The target is 8-oxo-dGTP diphosphatase from Alphaproteobacteria: MDLRFDPRLYQYQRGLPELTGPAEGCWQLPVQEAAKPILLVTAVALVDTDGRVLIAKRPDGKRMAGLWEFPGGKVKDGETPETALVRELQEELGIDTKTSCLAPFTFASHAYEDFHLLMPLYLCRVWQGIPQALEGQTLKWVRPARLGDYPMPPADVPLVAMLRDFL

The starting design is a helical minibinder of 65 residues: GLTLEQKEALARASAEAKDYKTLRRNFNSFKRLRNRMIKKGLLTGEEIVKHDKALIYFFMILMAQ

Predicted structure:
Amino acid sequence: MDLRFDPRLYQYQRGLPELTGPAEGCWQLPVQEAAKPILLVTAVALVDTDGRVLIAKRPDGKRMAGLWEFPGGKVKDGETPETALVRELQEELGIDTKTSCLAPFTFASHAYEDFHLLMPLYLCRVWQGIPQALEGQTLKWVRPARLGDYPMPPADVPLVAMLRDFL
Amino acid sequence: GLTLEQKEALARASAEAKDYKTLRRNFNSFKRLRNRMIKKGLLTGEEIVKHDKALIYFFMILMAQ
């Protein structure tokens, strides 16, 4: 059976309220944005055998200091988001994994003042080593139901709801 | 990627589901089974990744509701 063609995907809106006016429709809302560079940042939810997720708090003195985030970093020229994650996990946490151990889960797309963030989020349950805070961050293993207790950048907040529901 | 058997199982579950409540119940059942198998040590790391990829696909169908 071909899962890519499922007619019910076109009818998933049957239980949704009908849009009846311009203020309710995305089409009618004016958007005036200057062109911004896209920043591609890759991120991962590391899930341990007890089902907890690793989050990291940014050190003081940086943009969004004191906020918690998923491990990851910018994707460099010549990298895929997956190879960038393998590199970043080694650099930030001292753990080794493989791109085949990364499951693409979702992404954040969020407009900040100076750039537009595009951030794929992966799940990873398989790695070698014990995560260590090699870049001055604070690490914490958190149950998915408790992730909402930790302040995160605006782009990351919707991802928490998806992780809570999936894990 | 998903195996052919996994794709066929997901297609059958999706085709048999007629509303959101049924899709949510089926998803929750698969999630609980995966979590129990992990807790009991019944899955290798590679098997866990395959199950996650299949379950993520099901989750995307559910979210399209």

The site on the target includes strand residues A103, P104, F105 and L123, helix residues S100, C101, M162, D165 and F166, and loop residues T49, D50, L102, R125, V126 and L167. It is largely nonpolar, with charges at D50, R125 and D165. Every structure and every effect on binding here is computed, not measured.

Each step mutates the baseline, the best design so far. Mutations always refer to the binder, which at the outset has no reliable placement on the target.

What does R34Y/Y57F do to the starting design? Predicted binding is weaker. Helix 2 trades a positive charge for an aromatic ring, and helix 3 loses a hydroxyl group. Neither design docks convincingly, so contacts cannot explain the difference, and the baseline stays.

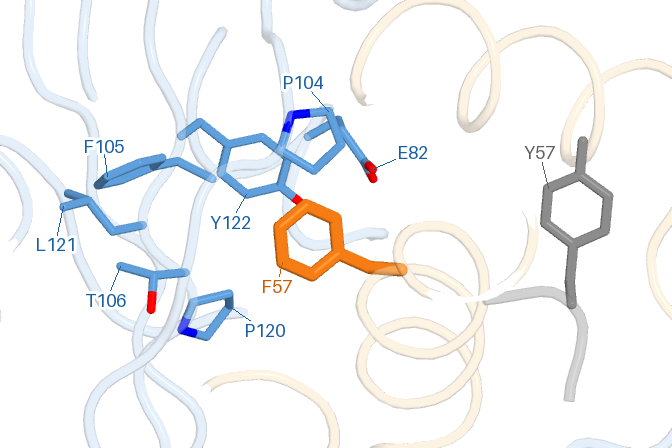
Y57F near target P104, F105 and Y122, with the old binder laid onto the new pose (old side chain gray, new orange, target residues blue). Only one of the repeated predictions is pictured each time, with dashes for its possible hydrogen bonds; the description keeps to bonds found in a majority of the models.

How does K7R/E16P, in helix 1, fare? It is expected to hurt. Arginine keeps the charge of lysine, whereas proline removes a backbone hydrogen-bond donor and tends to break helices. A disturbed helix is a plausible cause, but the mutations are not separated and neither pose is trustworthy.

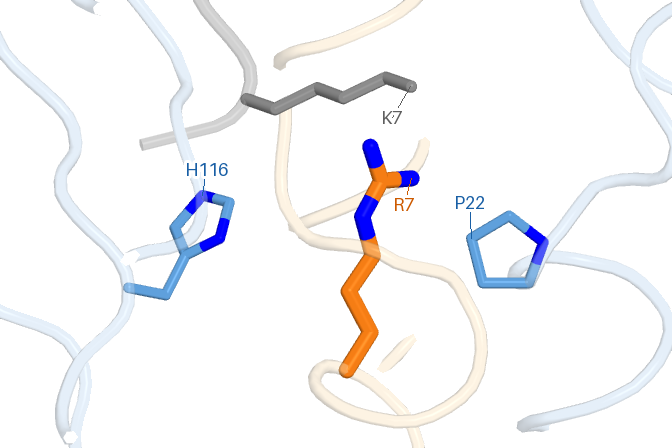
K7R near target P22 and H116, with the old binder laid onto the new pose.

What follows from V49F, in helix 3? It is predicted to be tolerated, with about the same result as the baseline, and is not kept. A small branched side chain becomes a large ring, yet the binder's position remains uncertain.

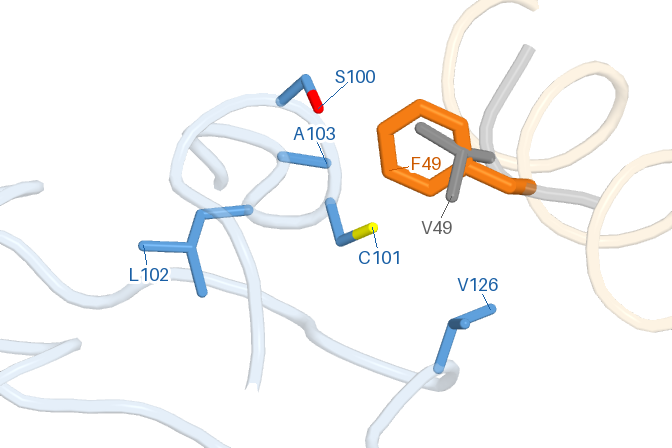
V49F with target S100, C101, L102, A103 and V126.

What happens with Y57V? The variant is expected to be a weaker binder. Valine offers less surface than tyrosine and suits helices poorly, but there are no dependable contacts to show whether either matters.

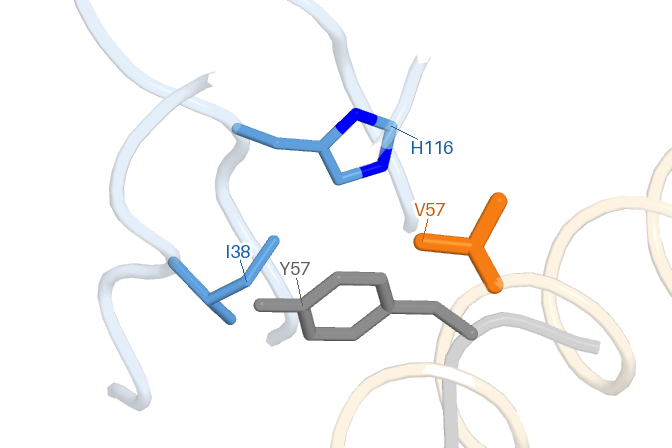
Y57V near target I38 and H116, with the old binder superimposed on the new pose.

And Y57F on its own? This is predicted to diminish binding. The ring survives, so its loss cannot account for both substitutions. Both remove the hydroxyl, which may be useful, although the uncertain poses identify no partner for it.

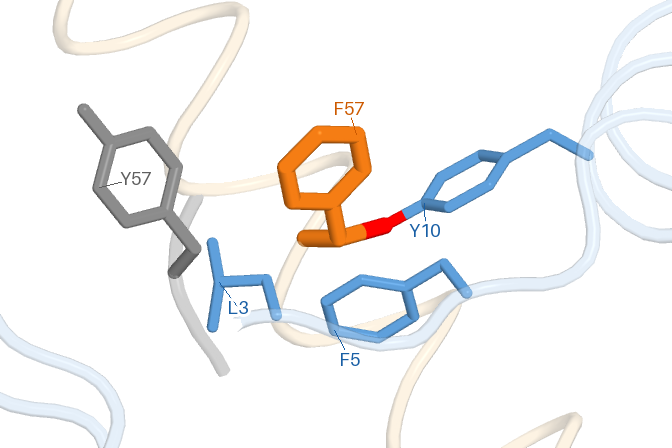
Y57F near target L3, F5 and Y10, with the old binder superimposed on the new pose.

What is the effect of R24H, in helix 2? It is predicted to be damaging. A long, positive side chain becomes a shorter, mostly neutral ring. With no settled pose before or after, the cause stays open.

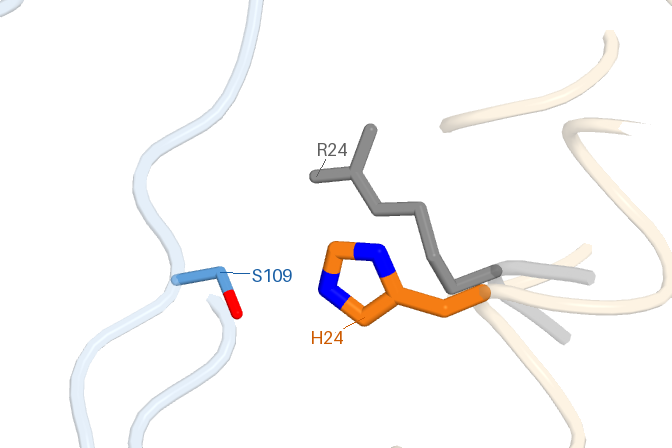
R24H near target S109, with the old binder laid onto the new pose.

How does K31E compare with the baseline? Predicted binding is weaker, and the starting design stands. The mutation reverses a charge on the strongly basic helix 2. Positive charge may be useful there, but neither model is secure enough to confirm it.

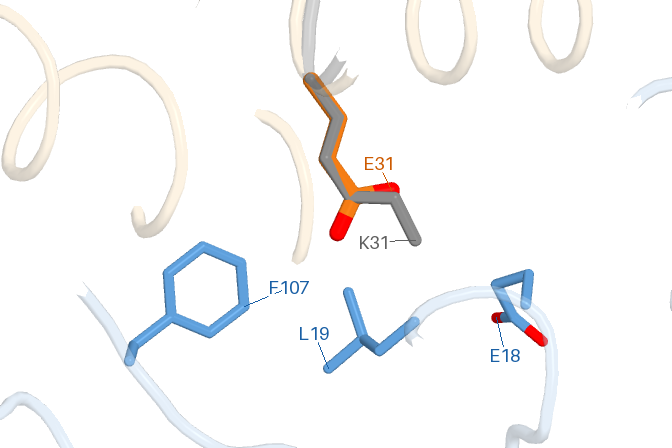
K31E near target E18, L19 and F107, with the old binder laid onto the new pose.

What does F30L, also in helix 2, do? It is predicted to be advantageous and becomes the baseline. The binder now has a credible pose, in which its I38 lies against target R125, its I56 meets target F105 and F166, and its R24 forms a salt bridge with target D165. Binder L30 itself makes no consistent contact with the target. The benefit is presumably indirect, perhaps because the smaller side chain changes how the helices fit together.

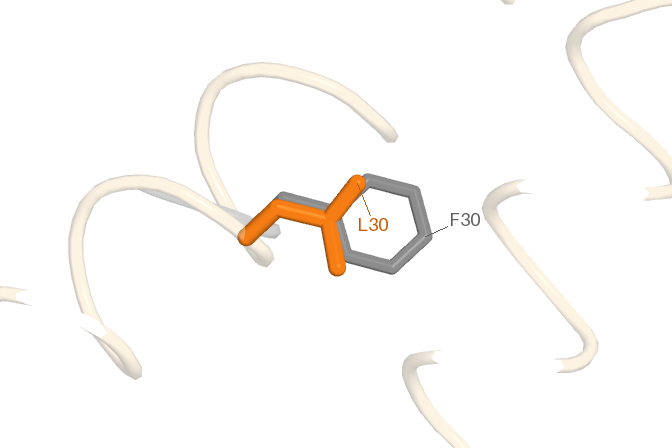
F30L, with no target residue close enough to be drawn.

What comes of I38K? It is expected to hurt. Binder I38 rests against target R125, and with lysine there the binder no longer docks reliably. Isoleucine can lie along the nonpolar stem of an arginine, whereas lysine probably brings two positive charges too close.

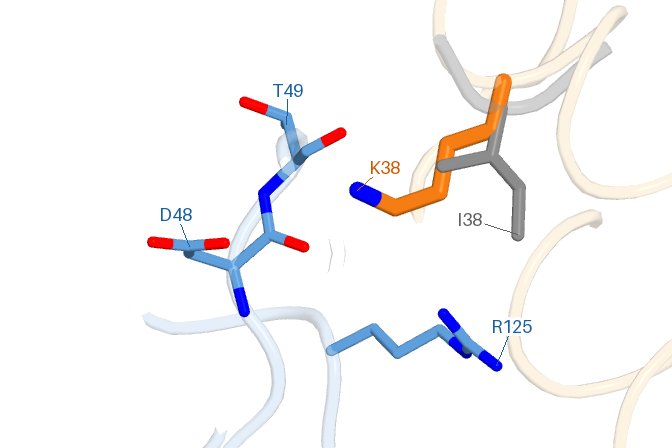
I38K near target D48, T49 and R125, with the variant laid onto the earlier pose.

How does R24H/I56Y fare? Predicted binding is much weaker. In the baseline, binder R24 pairs with target D165, and binder I56 nestles against target F105 and F166; the variant has no dependable pose. Histidine is a poor salt-bridge partner, and tyrosine may be too bulky or polar beside those rings. Either mutation could be responsible.

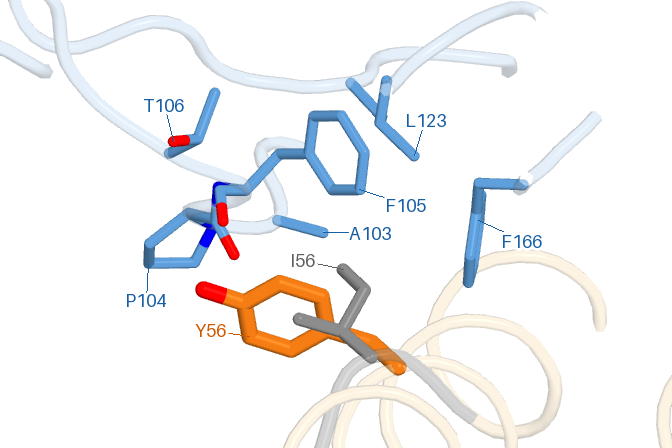
I56Y near target F105, L123 and F166, with the variant laid onto the earlier pose.

What about R24K? It is predicted to diminish binding. Although the charge is conserved, the salt bridge to target D165 disappears, binder K24 finds no lasting partner, and the pose shifts. The reach and forked tip of arginine, which lysine and histidine both lack, seem to matter in this arrangement.

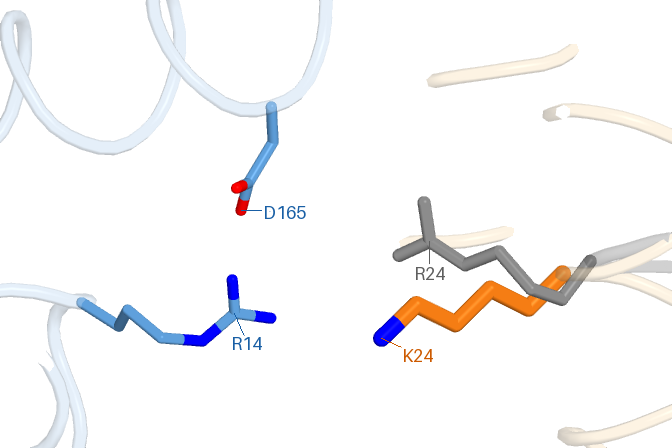
R24K with target R14 and D165.

What does R25K/R34Y do? It is predicted to be severely damaging. Binder R25 has no regular target partner, while binder R34 leans on target F166 and hydrogen-bonds to its backbone, despite lying near the like charge of target R125. The variant cannot be placed with confidence. Losing the contacts at position 34 is the likelier cause, though this step does not isolate it.

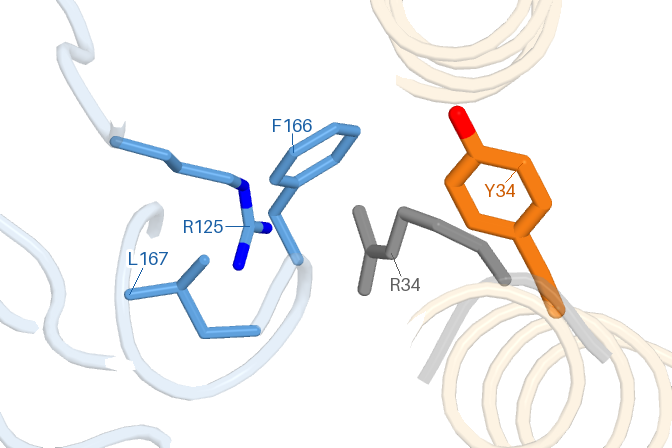
R34Y near target R125, F166 and L167, with the variant superimposed on the earlier pose.

What is the result of M37K/M63R? It is predicted to boost binding greatly, and both mutations join the baseline. Binder position 37 has no persistent target contact before or after. In helix 3, M63 only grazes target D165, whereas R63 lies against target M162, plausibly using its long aliphatic stem.

The pose also shifts. Binder I38 gains contact with target T49, and binder I56 with target L123, while the hydrogen bond from binder K31 moves from the backbone of target D165 to that of F166. Binder R24 loses its salt bridge, and binder R34 its backbone hydrogen bond. The broader packing may outweigh those losses, but neither mutation can take the credit alone.

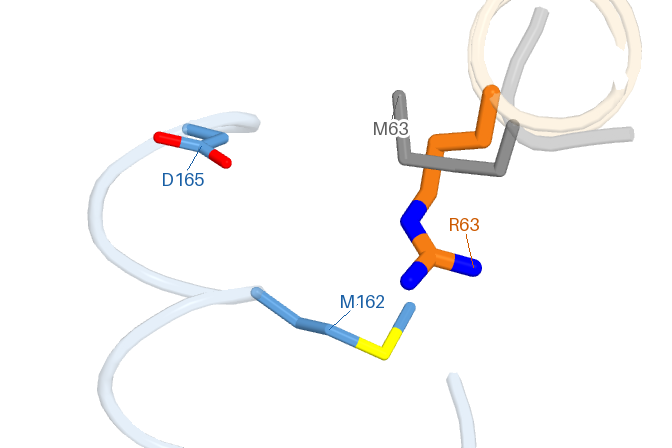
M63R with target M162 and D165.

What does R63Q change? It is predicted to be tolerated, making little difference, and the baseline keeps arginine. Glutamine only brushes target M162, where arginine sits against it. This suggests that neither the charge nor the closer contact at position 63 is essential.

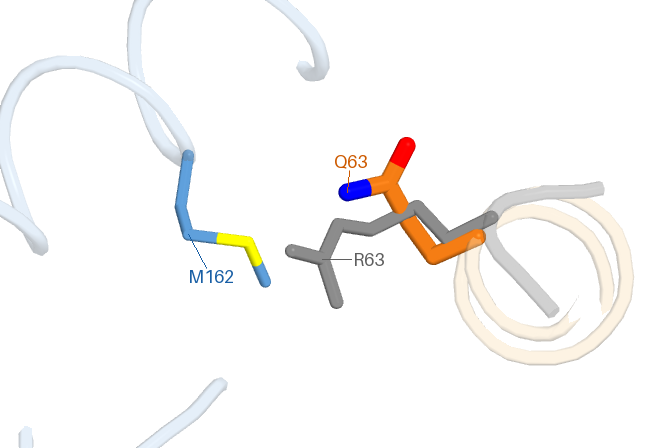
R63Q with target M162.

How does K39E/D52Y fare? The variant is expected to be a far weaker binder. Salt bridges from binder K39 to target D50 and from binder D52 to target R125 both vanish. In a different pose, E39 skims target G78 and T80, while Y52 lies against target P104, T106, P120 and Y122 and hydrogen-bonds to the target backbone. These new contacts do not compensate, which suggests that the charge pairs help orient the binder. Their separate contributions are unknown.

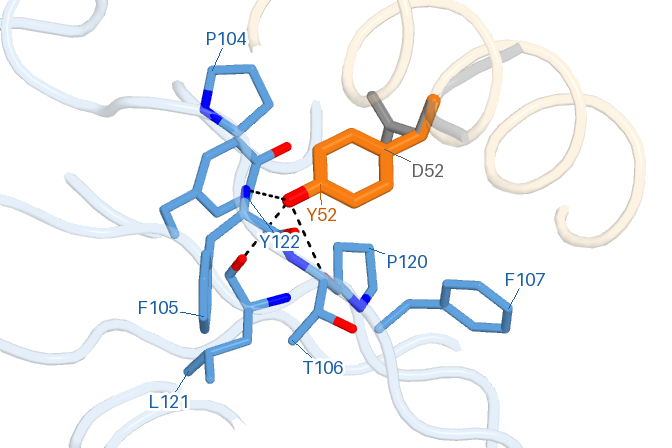
D52Y near target P104, T106, P120 and Y122, with the old binder laid onto the new pose.

What happens with L55M/F59W, in helix 3? It is expected to hurt badly. Binder M55 touches target F166, as leucine does. Binder F59 lies against target F105, D165 and F166; W59 keeps both aromatic partners, reaches target M162 and hydrogen-bonds to D165.

Elsewhere, binder I56 loses target L123 and binder M60 loses target F105. Binder R24 regains its salt bridge with target D165, and binder K31 returns to that residue's backbone. The larger ring may push helix 3 out of its close fit, although the more flexible methionine could also contribute.

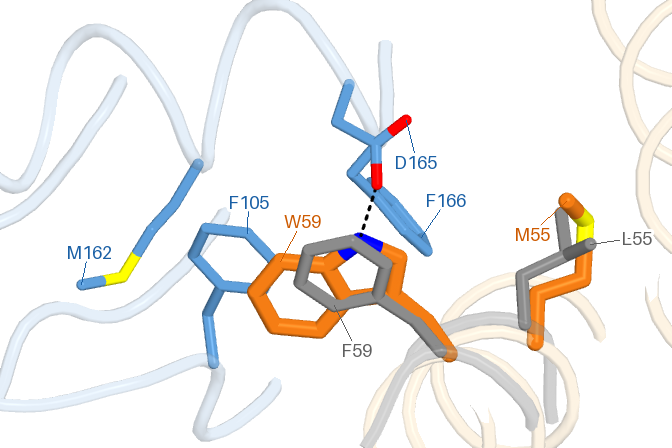
L55M/F59W near target F105, M162, D165 and F166, with the old binder laid onto the new pose.

What does R34H do? It is expected to help and is carried forward. Binder R34, no longer hydrogen-bonded to target F166 in this baseline, sits near the positive target R125. The mostly neutral histidine makes only glancing contact with R125, so relief of repulsion is a reasonable inference. Tyrosine also removes the charge, but it is bulkier and appears only alongside other mutations on earlier baselines, so the benefit may depend on size and pose.

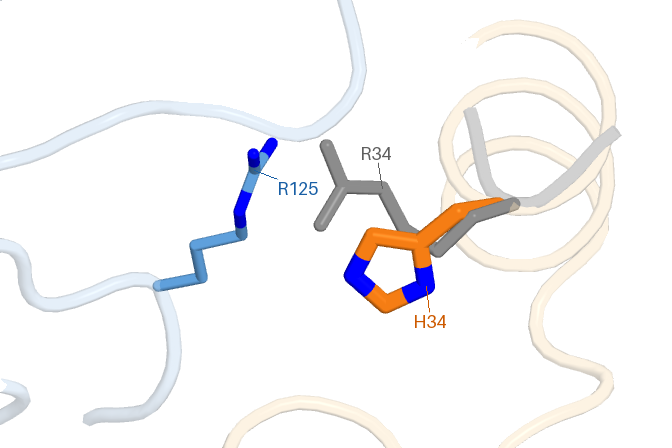
R34H with target R125.

The best design overall carries F30L/R34H/M37K/M63R. It has a confidently modelled interface and much stronger predicted binding than the start: GLTLEQKEALARASAEAKDYKTLRRNFNSLKRLHNRKIKKGLLTGEEIVKHDKALIYFFMILRAQ

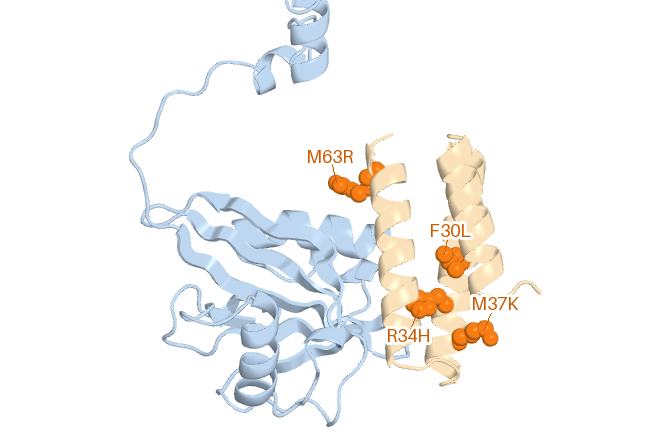
The final complex, with the target pale blue, the binder pale orange and side chains that differ from the start as orange spheres.

The predictions favor a nonpolar face on helix 3, with binder L55, I56, F59 and M60 covering the patch formed by target F105, L123, M162 and F166. From helix 2, binder F27 also meets target F166, and binder K31 hydrogen-bonds to its backbone. Binder I38 and I48 lie against target R125, while binder V49 and K53 touch target C101 and A103, respectively.

Around this core, they favor complementary charges: a positive side chain at binder position 39 for target D50, a negative one at 52 for target R125, and a compact, mostly neutral one at 34. Leucine is preferred to phenylalanine at 30, and position 63 accepts arginine or glutamine.

They argue against positive charge beside target R125 and, on the evidence of paired mutations, against breaking both salt bridges at binder positions 39 and 52, placing proline in helix 1, or enlarging the side chains at 56 and 59. Extra contacts at one position are not expected to help if the rest of the interface loses its fit.